Interviewer: The target is a bacterial putative zinc ribbon domain-containing protein: MDFCQSCGMPLENPGDHGTGSDGGIDNDYWCHCLVAGRFTEPDITMEEMIDKVVGYMENHADIPKGQARPMLVTFMPTLKRWKGEGYFPPTLKHKN

The starting nanobody, numbered sequentially along its chain, is: EVQLVESGGGLVQAGGSLRLSCVASGINISRNFIAWYRQPPGNERDWVATIVKDLRLYADSVKGRFTVSRDNAKNTLYLQMNSLEPEDTATYYCWDLQNGIWGQGTLVTVSS

Designer: All structures and binding effects here are computed predictions, not measurements.

Interviewer: How does the binder with K53→G and L57→I stack up against the start?

Designer: Ahead in predicted binding, so it becomes the baseline. In CDR2, G53 gives up a salt bridge to target D2, while I57 rests on target T74 and F75 as leucine did. Binder V52 gains target M1. The loop may fit better, but neither substitution can be credited alone.

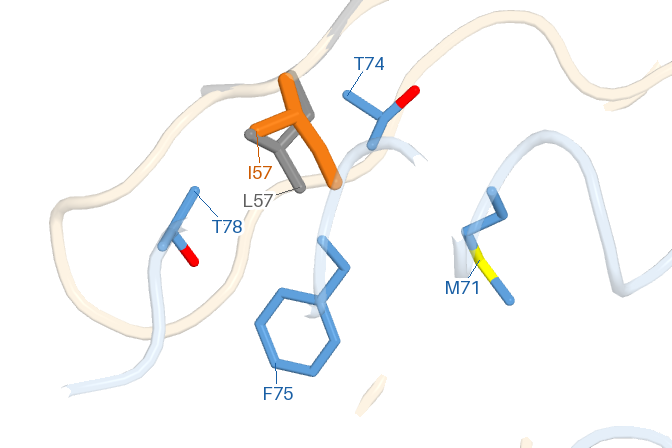
L57→I is shown by target M71, T74, F75 and T78, with the old side chain gray, the new orange and target residues blue. Each close-up shows one of several predicted models, with close polar atoms joined by dashes; only those that persist from model to model count as bonds in the text.

Interviewer: Is this binder improved by A35→M?

Designer: It appears not; predicted binding worsens. This CDR1 alanine only grazes target M71. Methionine presses against it, but binder F33 and W95 lose their own contacts with it, which suggests crowding.

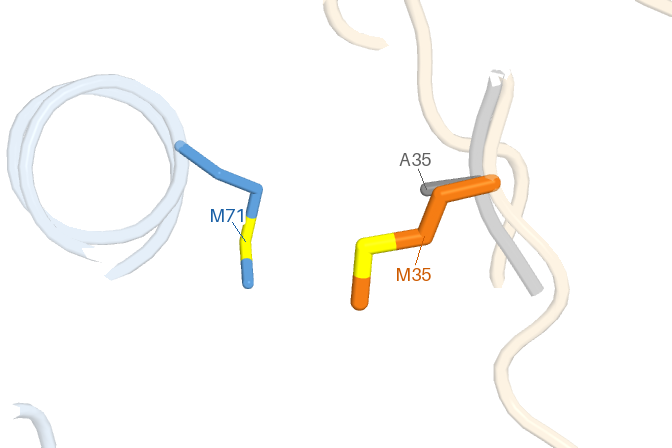
A35→M is shown beside target M71.

Interviewer: Tell me plainly whether A35→Q, T50→I and L55→F help or harm.

Designer: They greatly harm predicted binding. In the baseline, binder A35 and T50 lie by target M71, and L55 covers target F75 and T78. The variant cannot be placed reliably on the target, so contacts cannot explain the loss.

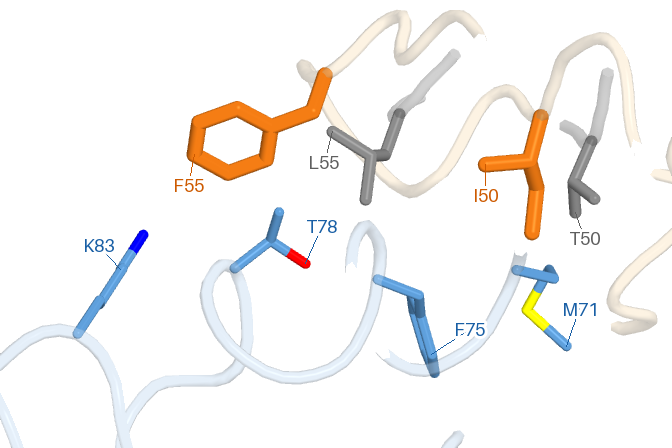
L55→F and T50→I are shown with target M71, F75, T78 and K83.

Interviewer: Is the variant with V52→E and I57→M a stronger binder?

Designer: No, it is predicted to be much weaker, with no dependable bound arrangement. Binder V52 normally meets target M1, F3 and F75, and I57 meets target T74 and F75. Burying a charge in that greasy patch is plausibly costly, though the methionine may contribute.

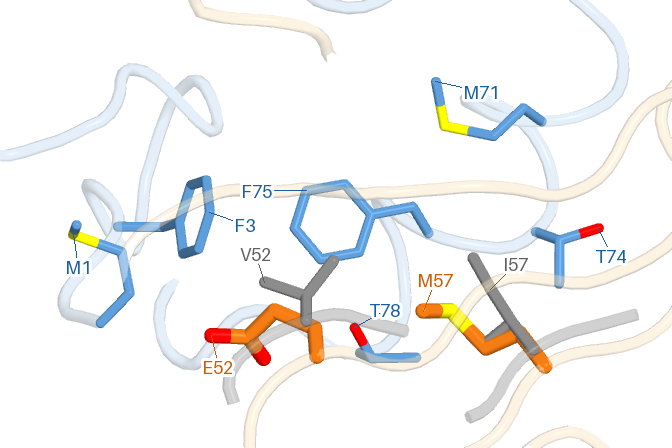
I57→M and V52→E are shown with target M1, F3, T74 and F75.

Interviewer: Does I57→K improve binding, or is it a liability?

Designer: It's a large predicted liability. Lysine keeps target T74 but loses F75, the binder shifts, and its framework W47 leaves target M71 and T74. A charged side chain seems a poor cover for this aromatic surface.

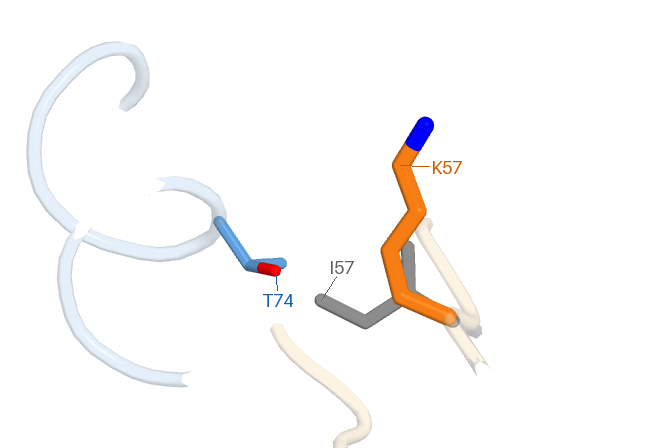
I57→K is shown by target T74, with the old binder laid onto the new pose.

Interviewer: How do G53→N, Q98→D and G100→R compare with the baseline?

Designer: Far behind it, as modelled. N53 meets target M1, and R100 hydrogen-bonds to the target's H60 backbone. However, D98 in CDR3 replaces a hydrogen bond to target E12 with a nearby negative charge, and binder V52 loses target M1 and F75. Repulsion is one likely contributor.

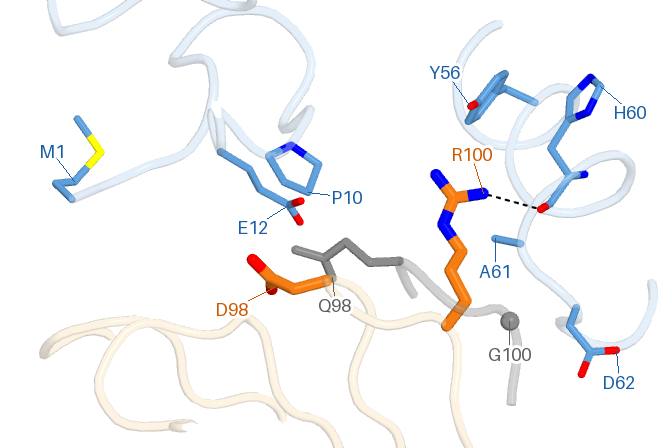
G100→R and Q98→D are shown with target P10, E12, H60 and A61.

Interviewer: Is the binder improved by Y58→R and L97→I?

Designer: Apparently not; computed binding worsens. Either residue at 58 merely brushes target T74. I97 still meets target M57, but binder W95 and Q98 lose their hydrogen bonds to the target. Isoleucine branches close to the backbone, which may disturb CDR3.

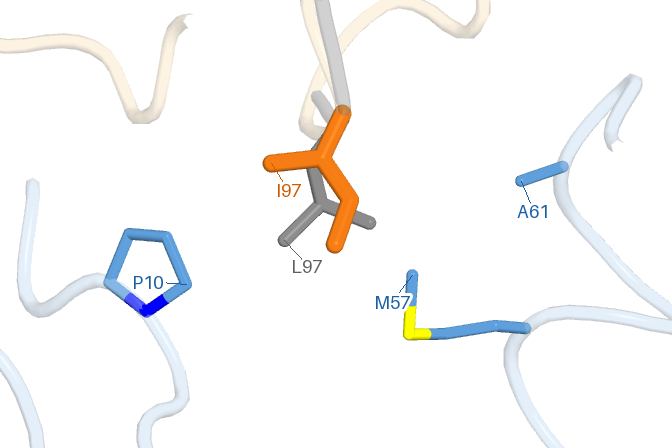
L97→I is shown with target P10, M57 and A61.

Interviewer: Do F33→L and V52→S help or harm?

Designer: They harm predicted binding badly. L33 in CDR1 keeps target F75 but loses M71, while S52 keeps target F3 but loses M1 and F75. Both side chains shrink, probably leaving the hydrophobic patch less well covered.

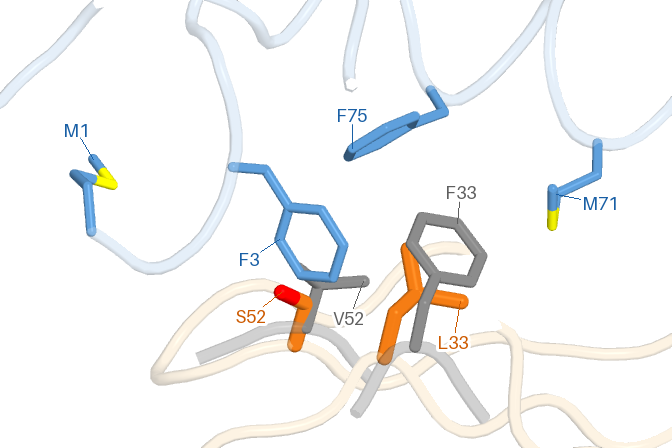
F33→L and V52→S are shown with target M1, F3, M71 and F75.

Interviewer: Is the L97→M variant a stronger binder?

Designer: Yes, it is predicted to be stronger, and becomes the baseline. Methionine keeps leucine's contact with target M57 and adds P10. Its longer, flexible, nonpolar chain seems suited to spanning that helix and loop.

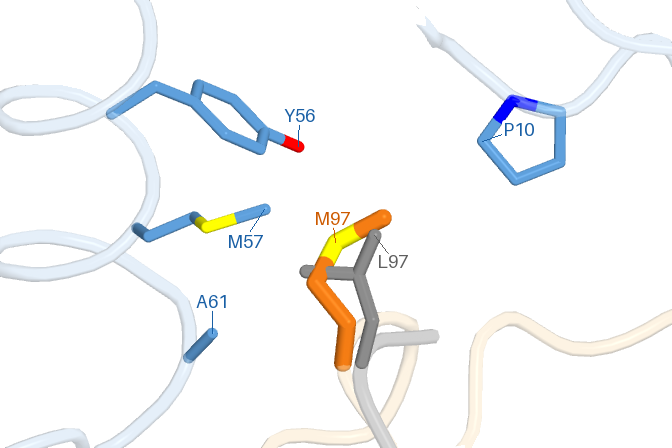
L97→M is shown with target P10, Y56, M57 and A61.

Interviewer: Do R31→K, N32→R and R56→I improve binding, or are they a liability?

Designer: They improve predicted binding, and all join the baseline. In CDR1, residue 32 goes from grazing target M1 to forming a salt bridge with target E12. K31 lies against that glutamate, replacing a hydrogen bond to its backbone. Residue 56 makes no lasting contact either way. The salt bridge may drive the gain, even though binder D54 now sits near the like-charged target D2 and V52 loses target M1.

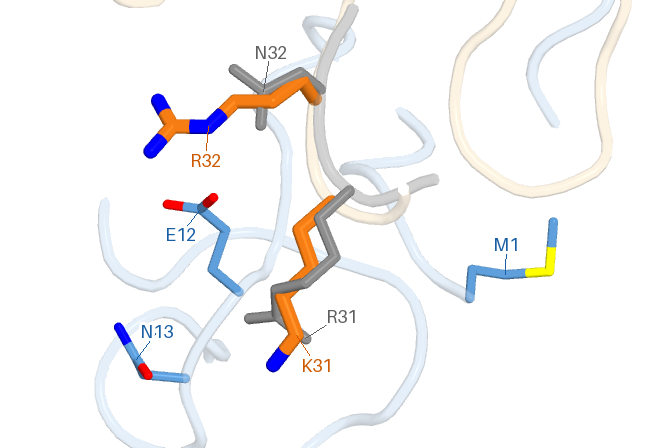
R31→K and N32→R are shown with target M1, E12 and N13.

Interviewer: How do K31→R, F33→W and G100→D stack up against that baseline?

Designer: Far behind in predicted binding. R31 trades target E12 for a salt bridge with D2, W33 trades target M57 for G8, and D100 hydrogen-bonds to the target's D62 backbone. Binder W95 loses its hydrogen bond to target A61. The new contacts may come at the expense of better ones.

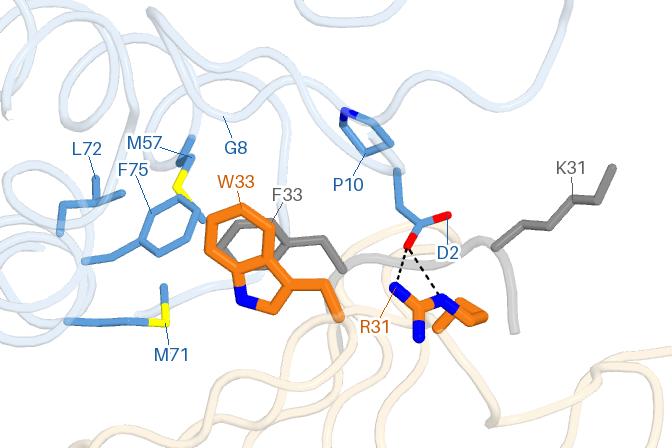
F33→W and K31→R are shown with target D2, G8, M57, M71 and F75.

Interviewer: Is the binder improved by W95→F?

Designer: It appears not; modelled binding falls sharply. This CDR3 tryptophan nestles among target M57, A61, I63 and M71 and hydrogen-bonds to the A61 backbone. Phenylalanine, smaller and lacking the ring NH, keeps only I63. Both size and hydrogen bonding probably matter.

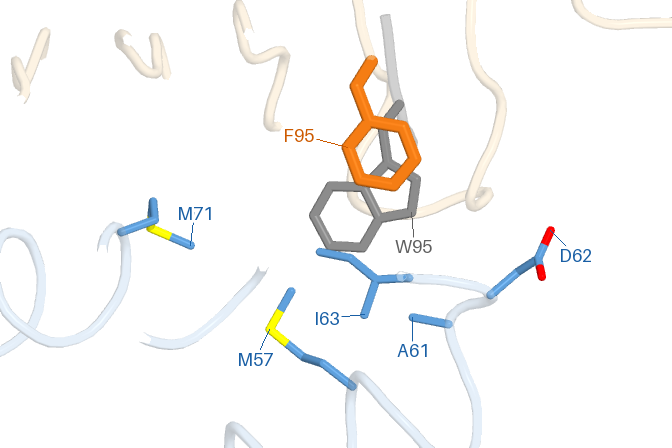
W95→F is shown with target M57, A61, D62, I63 and M71.

Interviewer: Tell me plainly whether F33→M helps or harms.

Designer: Neither, really, in the prediction, so F33 stays. Methionine loses target M57 but holds M71 and F75. That suggests covering those two matters more than having an aromatic ring.

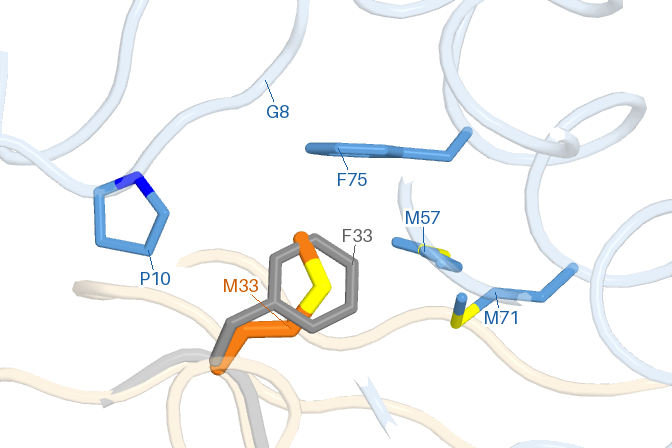
F33→M is shown with target M57, M71 and F75.

Interviewer: Is the Y58→I variant a stronger binder?

Designer: No, it is expected to bind about as well, and Y58 stays. Tyrosine only skims target T74 and isoleucine makes no consistent contact, so this CDR2 position seems peripheral.

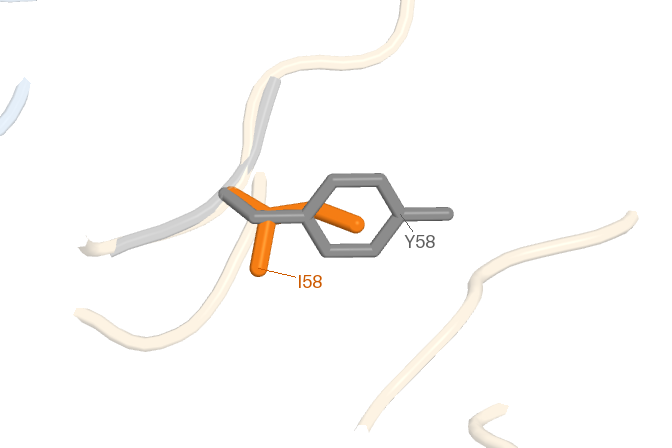
Y58→I is shown with no target residue close enough to draw.

Interviewer: Do V52→I, L55→G and G100→P improve binding, or are they a liability?

Designer: They're a major predicted liability. I52 retains target F3 and F75, and P100 meets target A61, but G55 loses leucine's hold on both phenylalanines. The binder shifts, and its R32 salt bridge breaks. Removing the leucine is a plausible cause, though it is not isolated here.

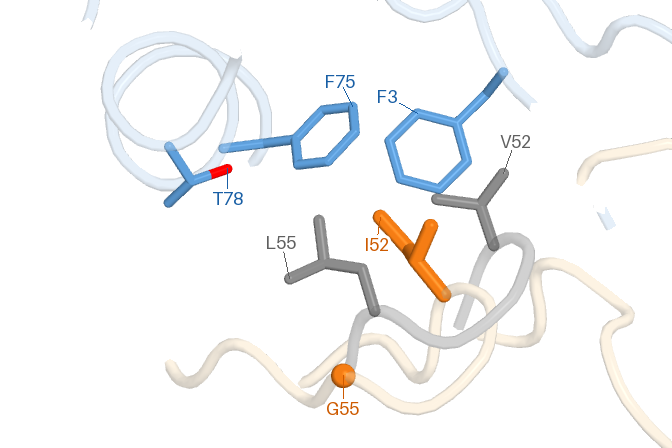
V52→I and L55→G are shown with target F3, F75 and T78.

Interviewer: Where does M97→E stand against the baseline?

Designer: Far behind it in computed binding. Glutamate still reaches target M57, but both it and binder Q98 lose target P10. This nonpolar spot probably cannot repay the cost of stripping water from a carboxylate.

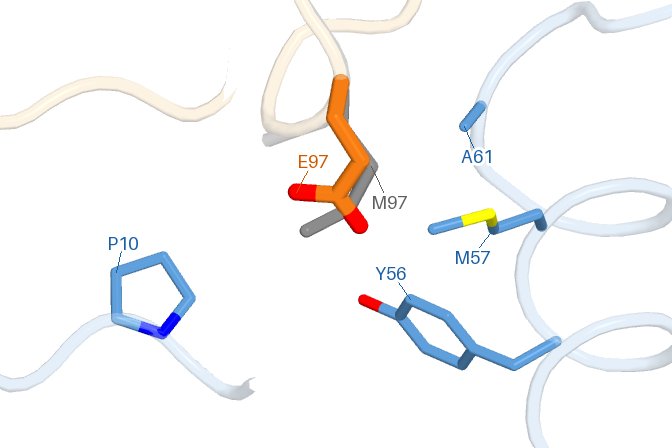
M97→E is shown with target P10, Y56, M57 and A61.

Interviewer: Is the binder improved by L55→P?

Designer: It seems not; predicted binding weakens. Proline gives up target F3 and F75, and binder T50 loses target M71. It probably lacks leucine's reach and may also constrain CDR2 awkwardly.

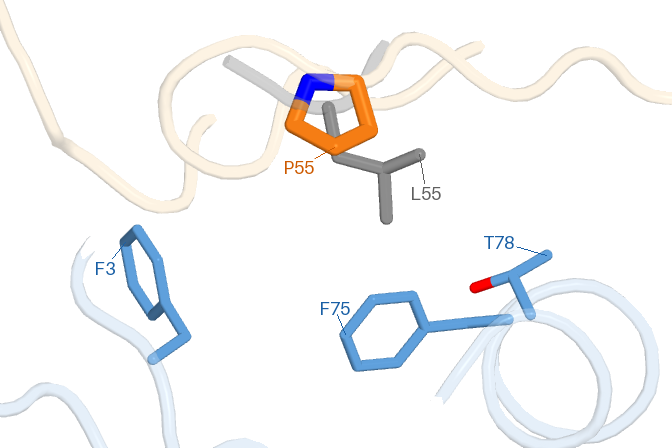
L55→P is shown with target F3, F75 and T78.

Interviewer: Do L55→H and G100→S help or harm?

Designer: They harm modelled binding. H55 keeps target F3 and F75 and hydrogen-bonds to T78, while S100 bonds to the target's H60 backbone. Binder K31 loses target E12, but the contacts do not clearly explain the decline. Histidine may be too polar for its aromatic neighbours.

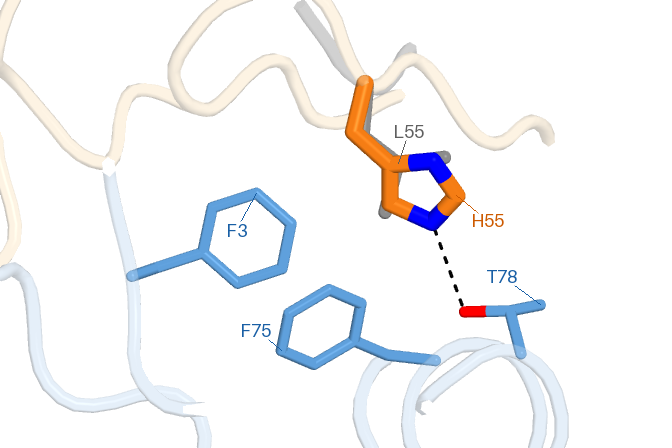
L55→H is shown with target F3, F75 and T78.

Interviewer: Which design is best overall?

Designer: The one carrying R31→K, N32→R, K53→G, R56→I, L57→I and L97→M. It is predicted to bind far better than the start, with a confidently modelled interface: EVQLVESGGGLVQAGGSLRLSCVASGINISKRFIAWYRQPPGNERDWVATIVGDLIIYADSVKGRFTVSRDNAKNTLYLQMNSLEPEDTATYYCWDMQNGIWGQGTLVTVSS

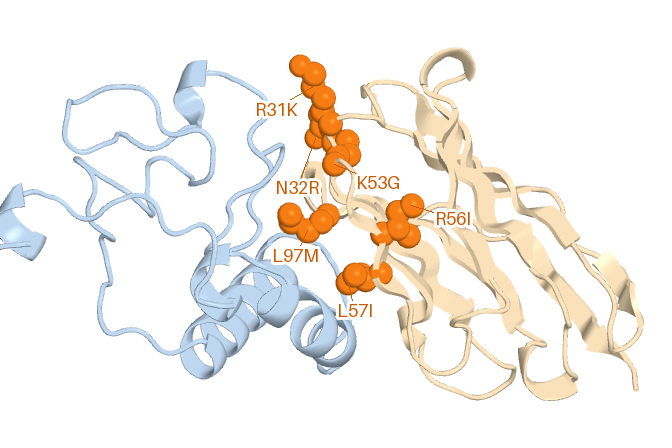
The final complex is shown with the target pale blue, the binder pale orange and side chains that differ from the start as orange spheres.

Interviewer: What does this target want from a binder?

Designer: The predictions favor hydrophobic cover over target F3, M71 and F75, supplied by phenylalanine or methionine at binder position 33 and by aliphatic V52, L55 and I57. In CDR3, they favor W95 for its broad ring and hydrogen bond, and M97 to span target P10 and M57. A positive residue at binder position 32 appears to complement target E12, though that evidence comes from combined substitutions. Framework Y37, W47 and W102 also line the interface, but no variant tests them.

The predictions argue against lysine at binder position 57, glutamate at 97, added bulk at 35, proline at 55 and a smaller ring at 95. Less directly, they disfavor polar residues at 52 and an acid at 98 facing target E12. Extra hydrogen bonds from position 100 do not rescue the variants that carry them, so preserving the hydrophobic contacts appears to come first.